An aspartate near the end of a helix stood out at this site, a charged side chain next to a small hydrophobic patch of isoleucine and alanines. It belonged to our target, a VapC45 PIN like domain-containing protein from Gammaproteobacteria, and the binder facing it was a nanobody. Every structure and verdict here came from computed assessments of the interface, not from binding measurements.

The target sequence was: MQIFIDENLSRNIALALHHLQTLLPEQHTIQHAIDKFGGYGTPDEIWLKTLIDEGNWVILSKDKFDKNAPEIHAFRAAGIPIFHLDKQWSKHSGWEEAMRLLKWWPDISRLVNSATQPMWYEVLWAHNPKLKGRPLKK

The starting nanobody, numbered sequentially like the target, was: QVQLQESGGGLVQPGGSLRLSCAASGSIDDILRMGWYRQAPGKQRELVAAIGETGSTNYADSVKGRFTISRDNAKNTVYLQMNSLKPEDTAVYYCTAILLDTLEVYWGQGTQVTVSS

In silico complex, binder last:
């Protein structure tokens, strides 16, 4: 799968995850928003529609989507799972984010590979991995 | 106020072919993505194939090489050519459409495909 990381997470974290993914059995690629869109500040409407048009994406994001908004239904219809980093992630340093995300990454990588339907996963700021998933609303 | 009308389902023997069609009508914006999902009894609904406005396609692994999705934007219609059908392809097939401007999603009522000896 192709994993998209929005610009609210460090590009350097995305590059590190991309390289470290080769140590895991799943064959995912990781791409940061800056690299996909050629810079910062791509409006949400533009990158959301681009990913929906292409399909074959998984989203890792700090963005809050309204769970009842059209974009959530569109992600489900396009087959795009979402891993949402909860608000606690923004309260920590980039180094702390990197360490915690690396600890969780094997579980994220496995869930991306095993999902039979698009899921919303909350990625809670916790010492032990806590990935709570539910189907995206129909 | 968009309606999706599916057609082309039915009963076919293993190794046979069917062509599904789905036409969108009503208050139409441009359509960003169209596709097909299927649901067999006792199973979860799964993506079969989808096609974006730019022609990007996505297929379930179980149908790659056997199914071909195509799109006629002038008619707001998506087609699914299903070849080399197997009993495990038996399901209700649902059309979907995602509108470009609003990202609103519409679903068809479903059409039955049955592959049986």
């Amino acid at each position: 799968m192709q994993i998209f990381i929005d610009e609210n997470l460090s590009r350097n974290i995305a590059l590190a995850l991309h390289h470290l993914q080769t140590l895991l059995p799943e064959q995912h690629t990781i791409q940061h928003a800056i690299d996909k869109f050629g810079g910062y500040g791509t409006p949400d409407e533009i990158w959301l529609k681009t990913l929906i048009d292409e399909g074959n994406w998984v989203i890792l994001s700090k963005d809050k989507f309204d769970k009842n908004a059209p974009e959530i239904h569109a992600f489900r219809a396009a087959g795009i799972p979402i891993f949402h980093l909860d608000k606690q992630w923004s309260k920590h340093s980039g180094w702390e984010e990197a360490m915690r995300l690396l600890k969780w990454w094997p579980d994220i990588s496995r869930l991306v590979n095993s999902a039979t339907q698009p899921m919303w996963y909350e990625v809670l700021w916790a010492h032990n991995p806590k990935l709570k998933g539910r189907p995206l609303k129909k | 106020q968009v309606q999706l009308q599916e057609s082309g389902g039915g009963l076919v023997q293993p190794g046979g072919s069917l062509r599904l069609s789905c036409a969108a009508s009503g208050s139409i914006d441009d359509i960003l993505r169209m596709g097909w999902y299927r649901q067999a009894p006792g199973k979860q609904r799964e993506l079969v194939a989808a096609i974006g406005e730019t022609g990007s396609t996505n297929y379930a692994d179980s149908v790659k090489g056997r199914f071909t999705i195509s799109r006629d934007n002038a008619k707001n219609t998506v087609y699914l050519q299903m070849n080399s059908l197997k009993p495990e392809d038996t399901a209700v097939y649902y059309c979907t459409a995602i509108l470009l401007d609003t990202l609103e999603v519409y679903w068809g009522q479903g059409t039955q495909v049955t592959v049986s000896s």

That aspartate, Asp53, hydrogen-bonded to the nanobody's CDR2. CDR1 lay against target Lys49, Ile52 and Asp53, while CDR3 reached from that helix to another, at Pro70 to Ala78. Framework residues Tyr37 and Trp107 rested on target Ala77.

The first candidate, L103Y in CDR3, sharply decreased predicted affinity. The leucine had nestled among target Lys49, Ile52, Pro70 and Glu71, and with tyrosine the nanobody could not be placed reliably. The ring may have been an awkward fit between the helices.

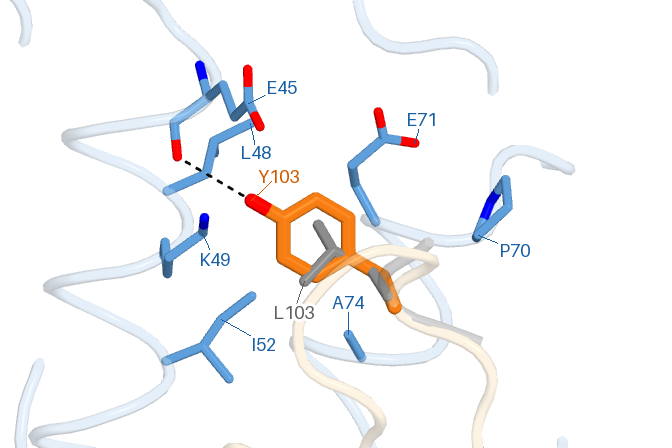
L103Y is shown near target Lys49, Ile52, Pro70 and Glu71, with the old side chain gray, the new one orange and target residues blue. Dashes in these pictures mark polar contacts in a single prediction; the text follows the consensus of the predictions, so the two can differ.

With L32F in CDR1, the modelled interface deteriorated severely. Leucine had lain along target Lys49, Ile52 and Asp53, whereas phenylalanine left the binding geometry uncertain. Being hydrophobic was apparently not enough, and shape mattered too.

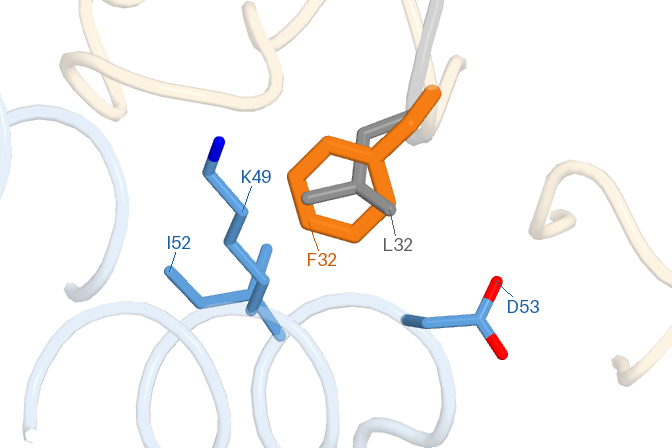
L32F is overlaid on the earlier pose beside target Lys49, Ile52 and Asp53.

T96Y, at the base of CDR3, was predicted to stabilize the complex. Threonine had made no lasting contact, but tyrosine leaned on target Ala77 and hydrogen-bonded to its backbone, presumably spanning a gap too wide for threonine. This became the best design so far.

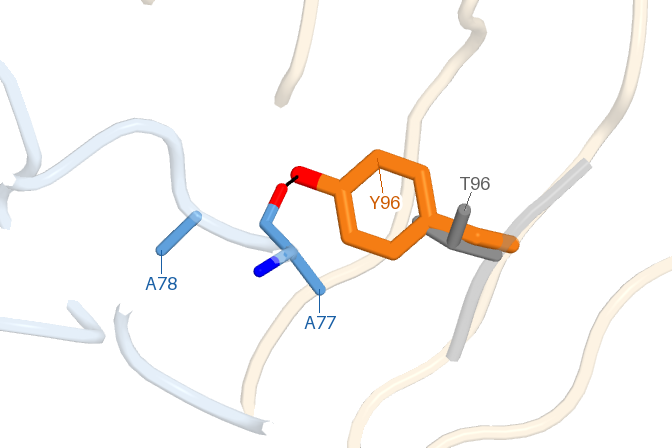
T96Y appears with target Ala77 and Ala78.

V105L in CDR3 brought a large decrease in predicted affinity. Valine had touched target His73, Ala74 and Ala77, and leucine kept only His73 and Ala77. That lost contact need not explain so large a drop; perhaps the longer side chain sat poorly against the helix.

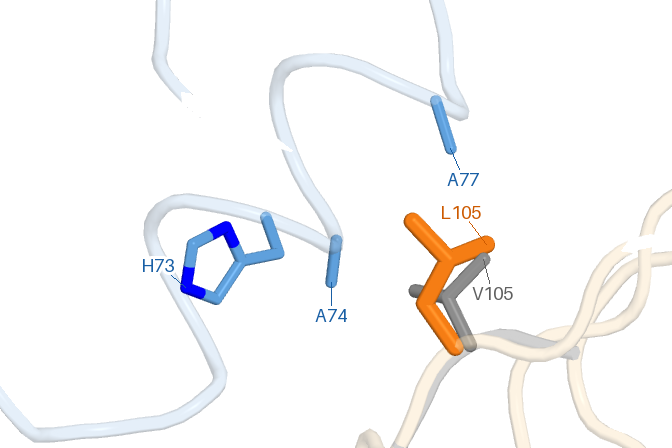
V105L faces target His73, Ala74 and Ala77.

The pair G52F/Y96W was predicted to destabilize the complex greatly. Binder Gly52 in CDR2 had only grazed target Asp53, while Tyr96 had bonded to target Ala77. Adding a ring at one and removing the hydroxyl at the other left no dependable model, and either could have been responsible.

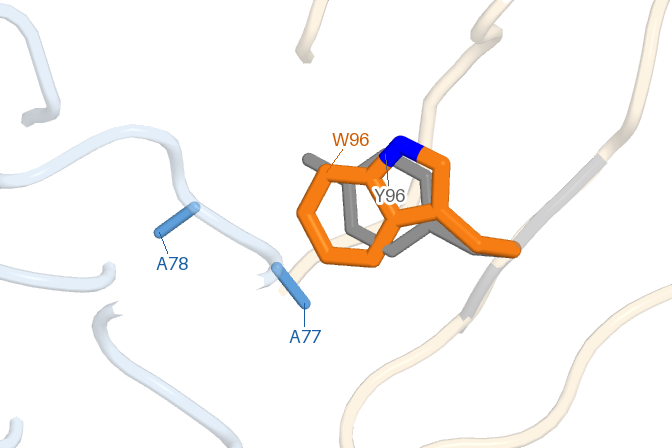
Y96W is superimposed on the earlier pose near target Ala77 and Ala78.

Next came T54E in CDR2, and predicted affinity decreased steeply. Threonine had rested against target Asp53, hydrogen-bonding through both backbone and side chain. The glutamate variant found no convincing placement, plausibly because a hydrogen-bond donor had given way to a repelling negative charge.

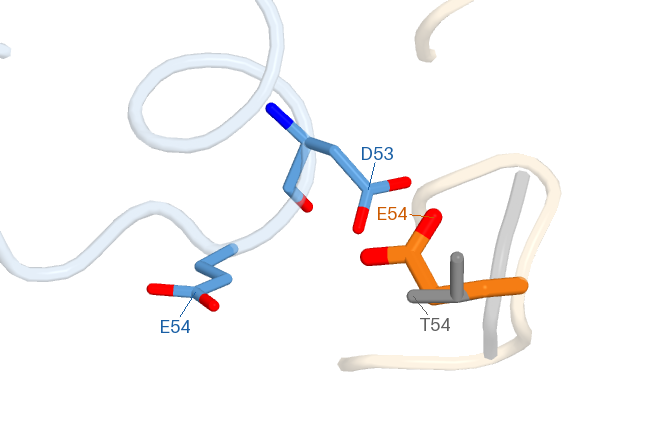
T54E is laid over the earlier pose beside target Asp53 and Glu54.

Under L32I/G52L, the modelled interface deteriorated badly. Binder Leu32's packing along target Lys49, Ile52 and Asp53 gave way to an unresolved arrangement. Altered branching at 32 or crowding at the former glycine might explain it, but the pair could not separate them.

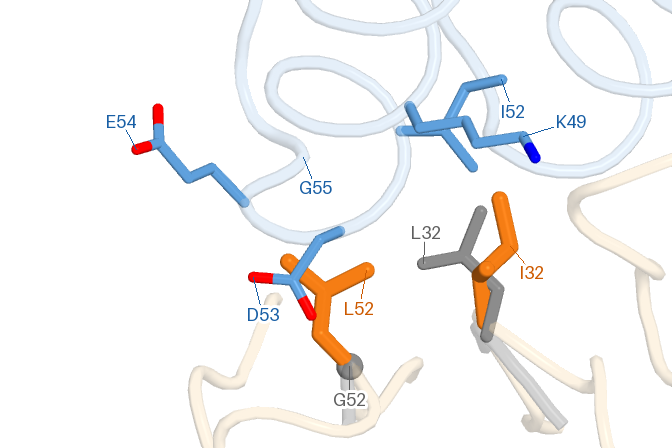
L32I/G52L is mapped onto the earlier pose with target Lys49 and Ile52 through Gly55.

G52Q/D101Y decreased predicted affinity by a wide margin. The original residues had only brushed target Asp53 and Lys49, respectively, yet no trustworthy complex emerged. Every replacement of binder Gly52 had now fared poorly, suggesting little room there, though each had come with another substitution.

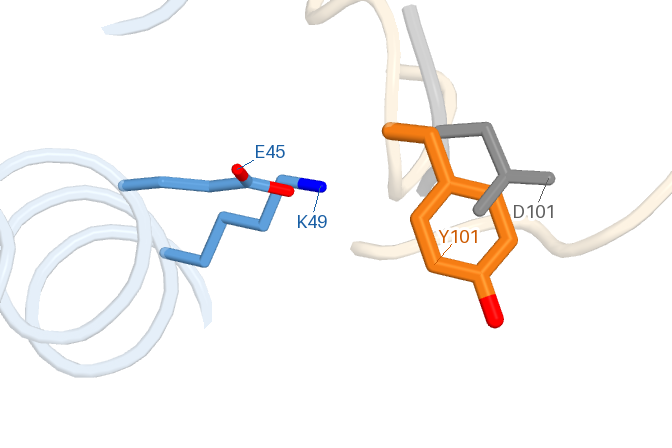
D101Y is placed on the earlier pose near target Glu45 and Lys49.

Combining L32F/T54S was predicted to destabilize the complex severely. Both original residues had contacted target Asp53, and the variant's contacts could not be assigned with confidence. L32F had done comparable damage alone, so this said little about serine.

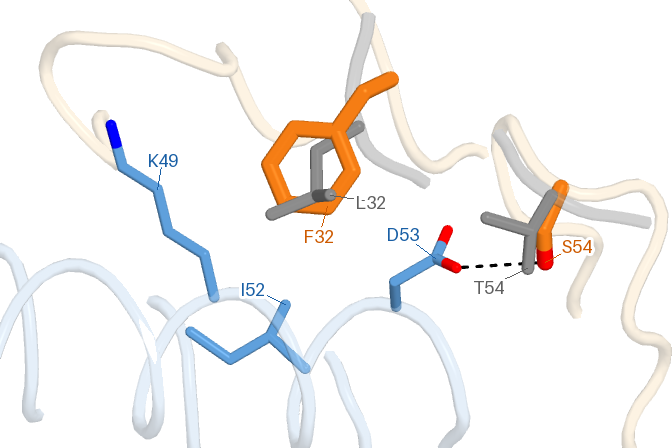
L32F/T54S is drawn with target Lys49, Ile52 and Asp53.

L103Y returned, now alongside binder Tyr96, and predicted affinity decreased. This time the tyrosine could be placed: it kept the packing on target Ile52, Pro70 and Glu71 and hydrogen-bonded to the backbones of Glu45 and Lys49. However, it no longer packed against Lys49, and binder Leu100 exchanged its backbone bond to that lysine for packing. The new bonds apparently did not repay the rearrangement.

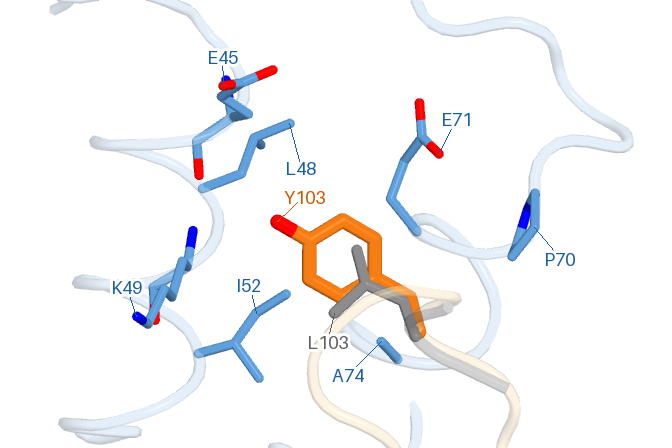
L103Y sits among target Glu45, Lys49, Ile52, Pro70 and Glu71.

N58T in CDR2 left predicted affinity essentially unchanged. Asparagine had bonded to the backbone of target Glu54 and touched Gly55; threonine instead bonded to and touched Asn56. Binder Ser56 and Thr57 also gained hydrogen bonds, to target Glu54 and Asn56 respectively. The exchange seemed an even one and was not kept.

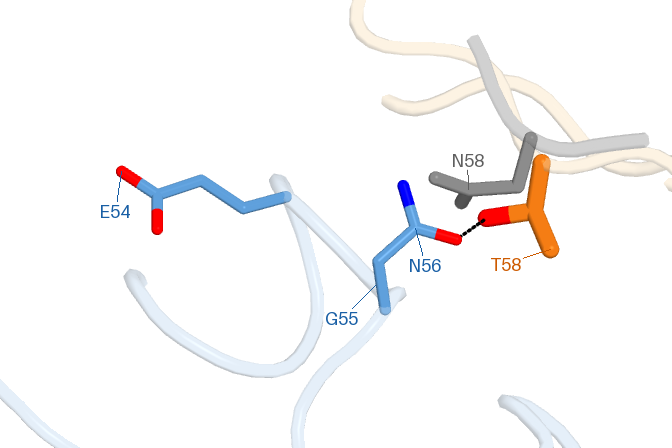
N58T lies beside target Glu54, Gly55 and Asn56.

With T54S/N58Q, the modelled interface improved. Serine retained the backbone and side-chain bonds to target Asp53 while giving up threonine's packing. Glutamine rested on target Asn56, replacing asparagine's contacts with Glu54 and Gly55. Neither substitution could be credited alone, and both joined Tyr96 in the best design so far.

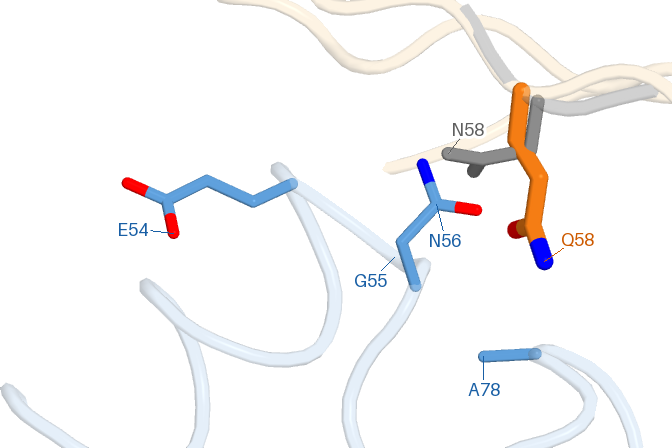
N58Q is shown with target Glu54, Gly55, Asn56 and Ala78.

For R33F in CDR1, predicted affinity decreased dramatically. Arginine had packed against target Ile52 and Ala78 and hydrogen-bonded to the Ile52 backbone. Phenylalanine gave no well-defined complex, probably because a rigid ring could not replace a flexible chain with a polar tip.

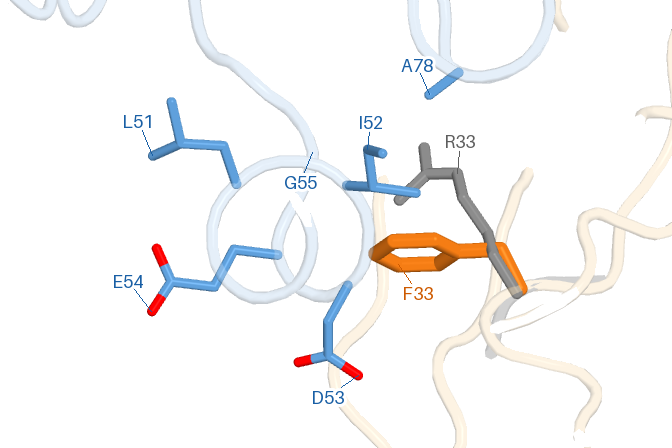
R33F is overlaid on the earlier pose near target Ile52, Asp53 and Ala78.

L100R in CDR3 increased predicted affinity. Both residues bonded to target Lys49 through their backbone, and binder Val105 actually lost its contact with target Ala74, so the contacts did not explain the gain. Arginine was carried into the best design so far.

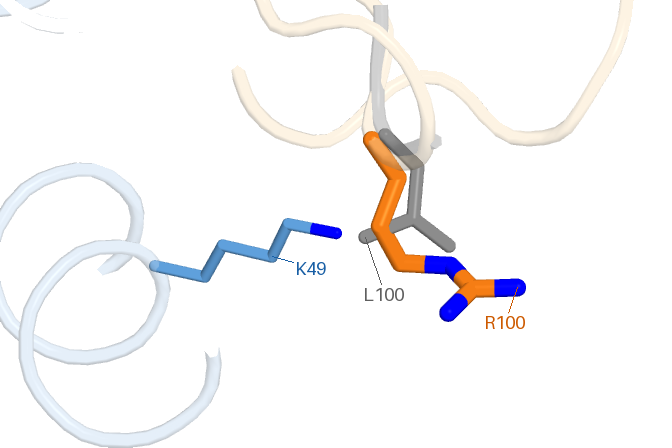
L100R appears beside target Lys49.

S54R/Y96R was predicted to destabilize the complex strongly. Serine had bonded to target Asp53 and tyrosine to target Ala77, but with the arginines no reliable arrangement was found. A positive charge near aspartate might sound attractive, yet any benefit was seemingly outweighed by poor fit at one or both positions.

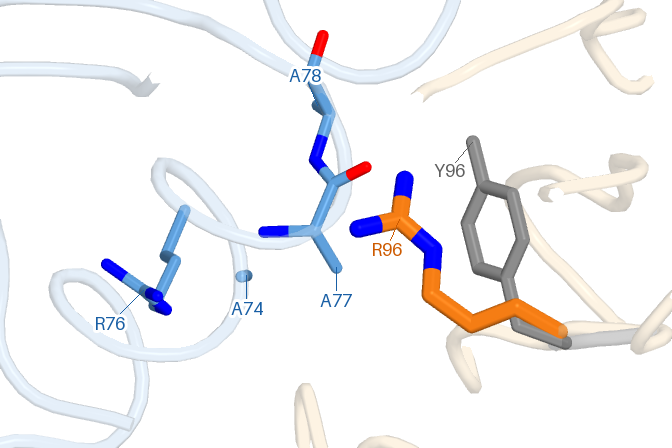
Y96R is set onto the earlier pose with target Ala74, Arg76, Ala77 and Ala78.

After S54V, the modelled interface deteriorated. Serine's hydrogen bonds to target Asp53 dwindled to a glancing touch, although binder Val105 regained target Ala74. Valine resembles the original threonine in shape but lacks its hydroxyl, which pointed to that group as the useful feature.

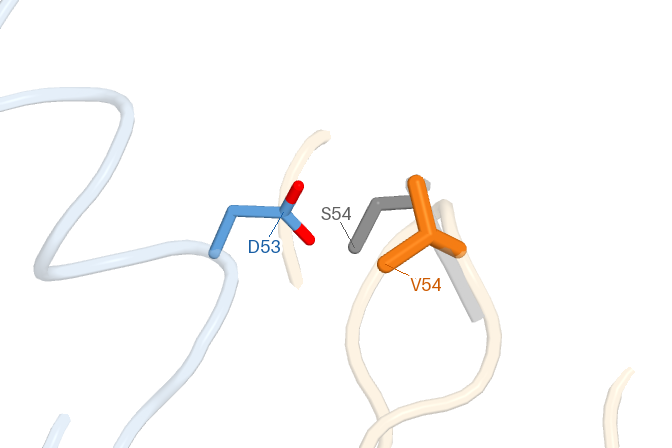
S54V faces target Asp53.

T57Y/R100Y decreased predicted affinity. Both positions kept their backbone bonds, to target Asn56 and Lys49 respectively, and binder Tyr100 added packing on the lysine. These contacts offered no explanation, and neither substitution was tested alone.

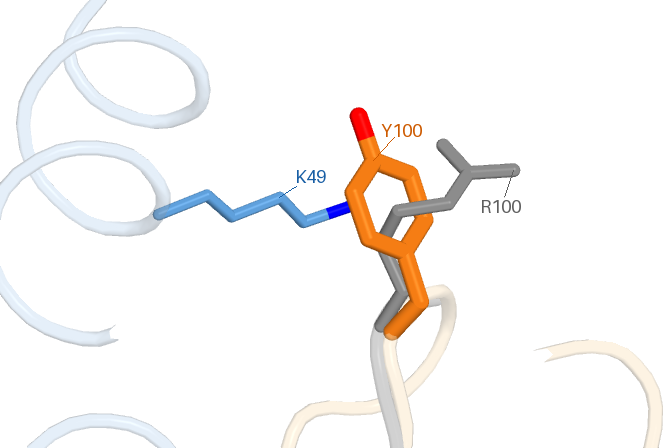
R100Y is drawn next to target Lys49.

The best design overall therefore carried T54S/N58Q/T96Y/L100R, with a confidently modelled interface and a large increase in predicted affinity over the start.

Its sequence was: QVQLQESGGGLVQPGGSLRLSCAASGSIDDILRMGWYRQAPGKQRELVAAIGESGSTQYADSVKGRFTISRDNAKNTVYLQMNSLKPEDTAVYYCYAILRDTLEVYWGQGTQVTVSS

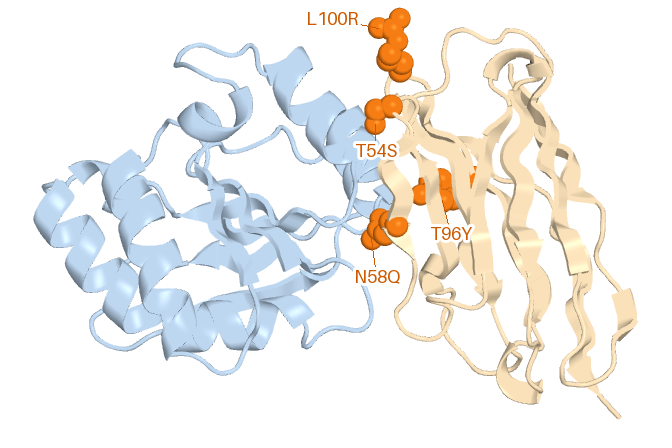
The final complex shows the target in pale blue and the binder in pale orange, with side chains changed from the start as orange spheres.

So what did this target want from a binder? The predictions favored a small hydroxyl side chain at binder position 54 to meet target Asp53, and a tyrosine at 96 to reach target Ala77. They favored keeping the binder's Leu32, Leu103 and Val105 against the helices, with Arg33 supplying both packing and hydrogen bonds to the target backbone. Binder Tyr37 and Ile98 also lined the interface but were never varied. Arginine was preferred at 100 for reasons the contacts left open, and position 58 accepted several polar side chains.

The predictions disfavored aromatic rings at binder positions 32, 33 and 103, leucine at 105, and glutamate or valine at 54. Less certainly, because those substitutions came only in pairs, they also argued against enlarging binder Gly52 or trading Tyr96 for tryptophan or arginine.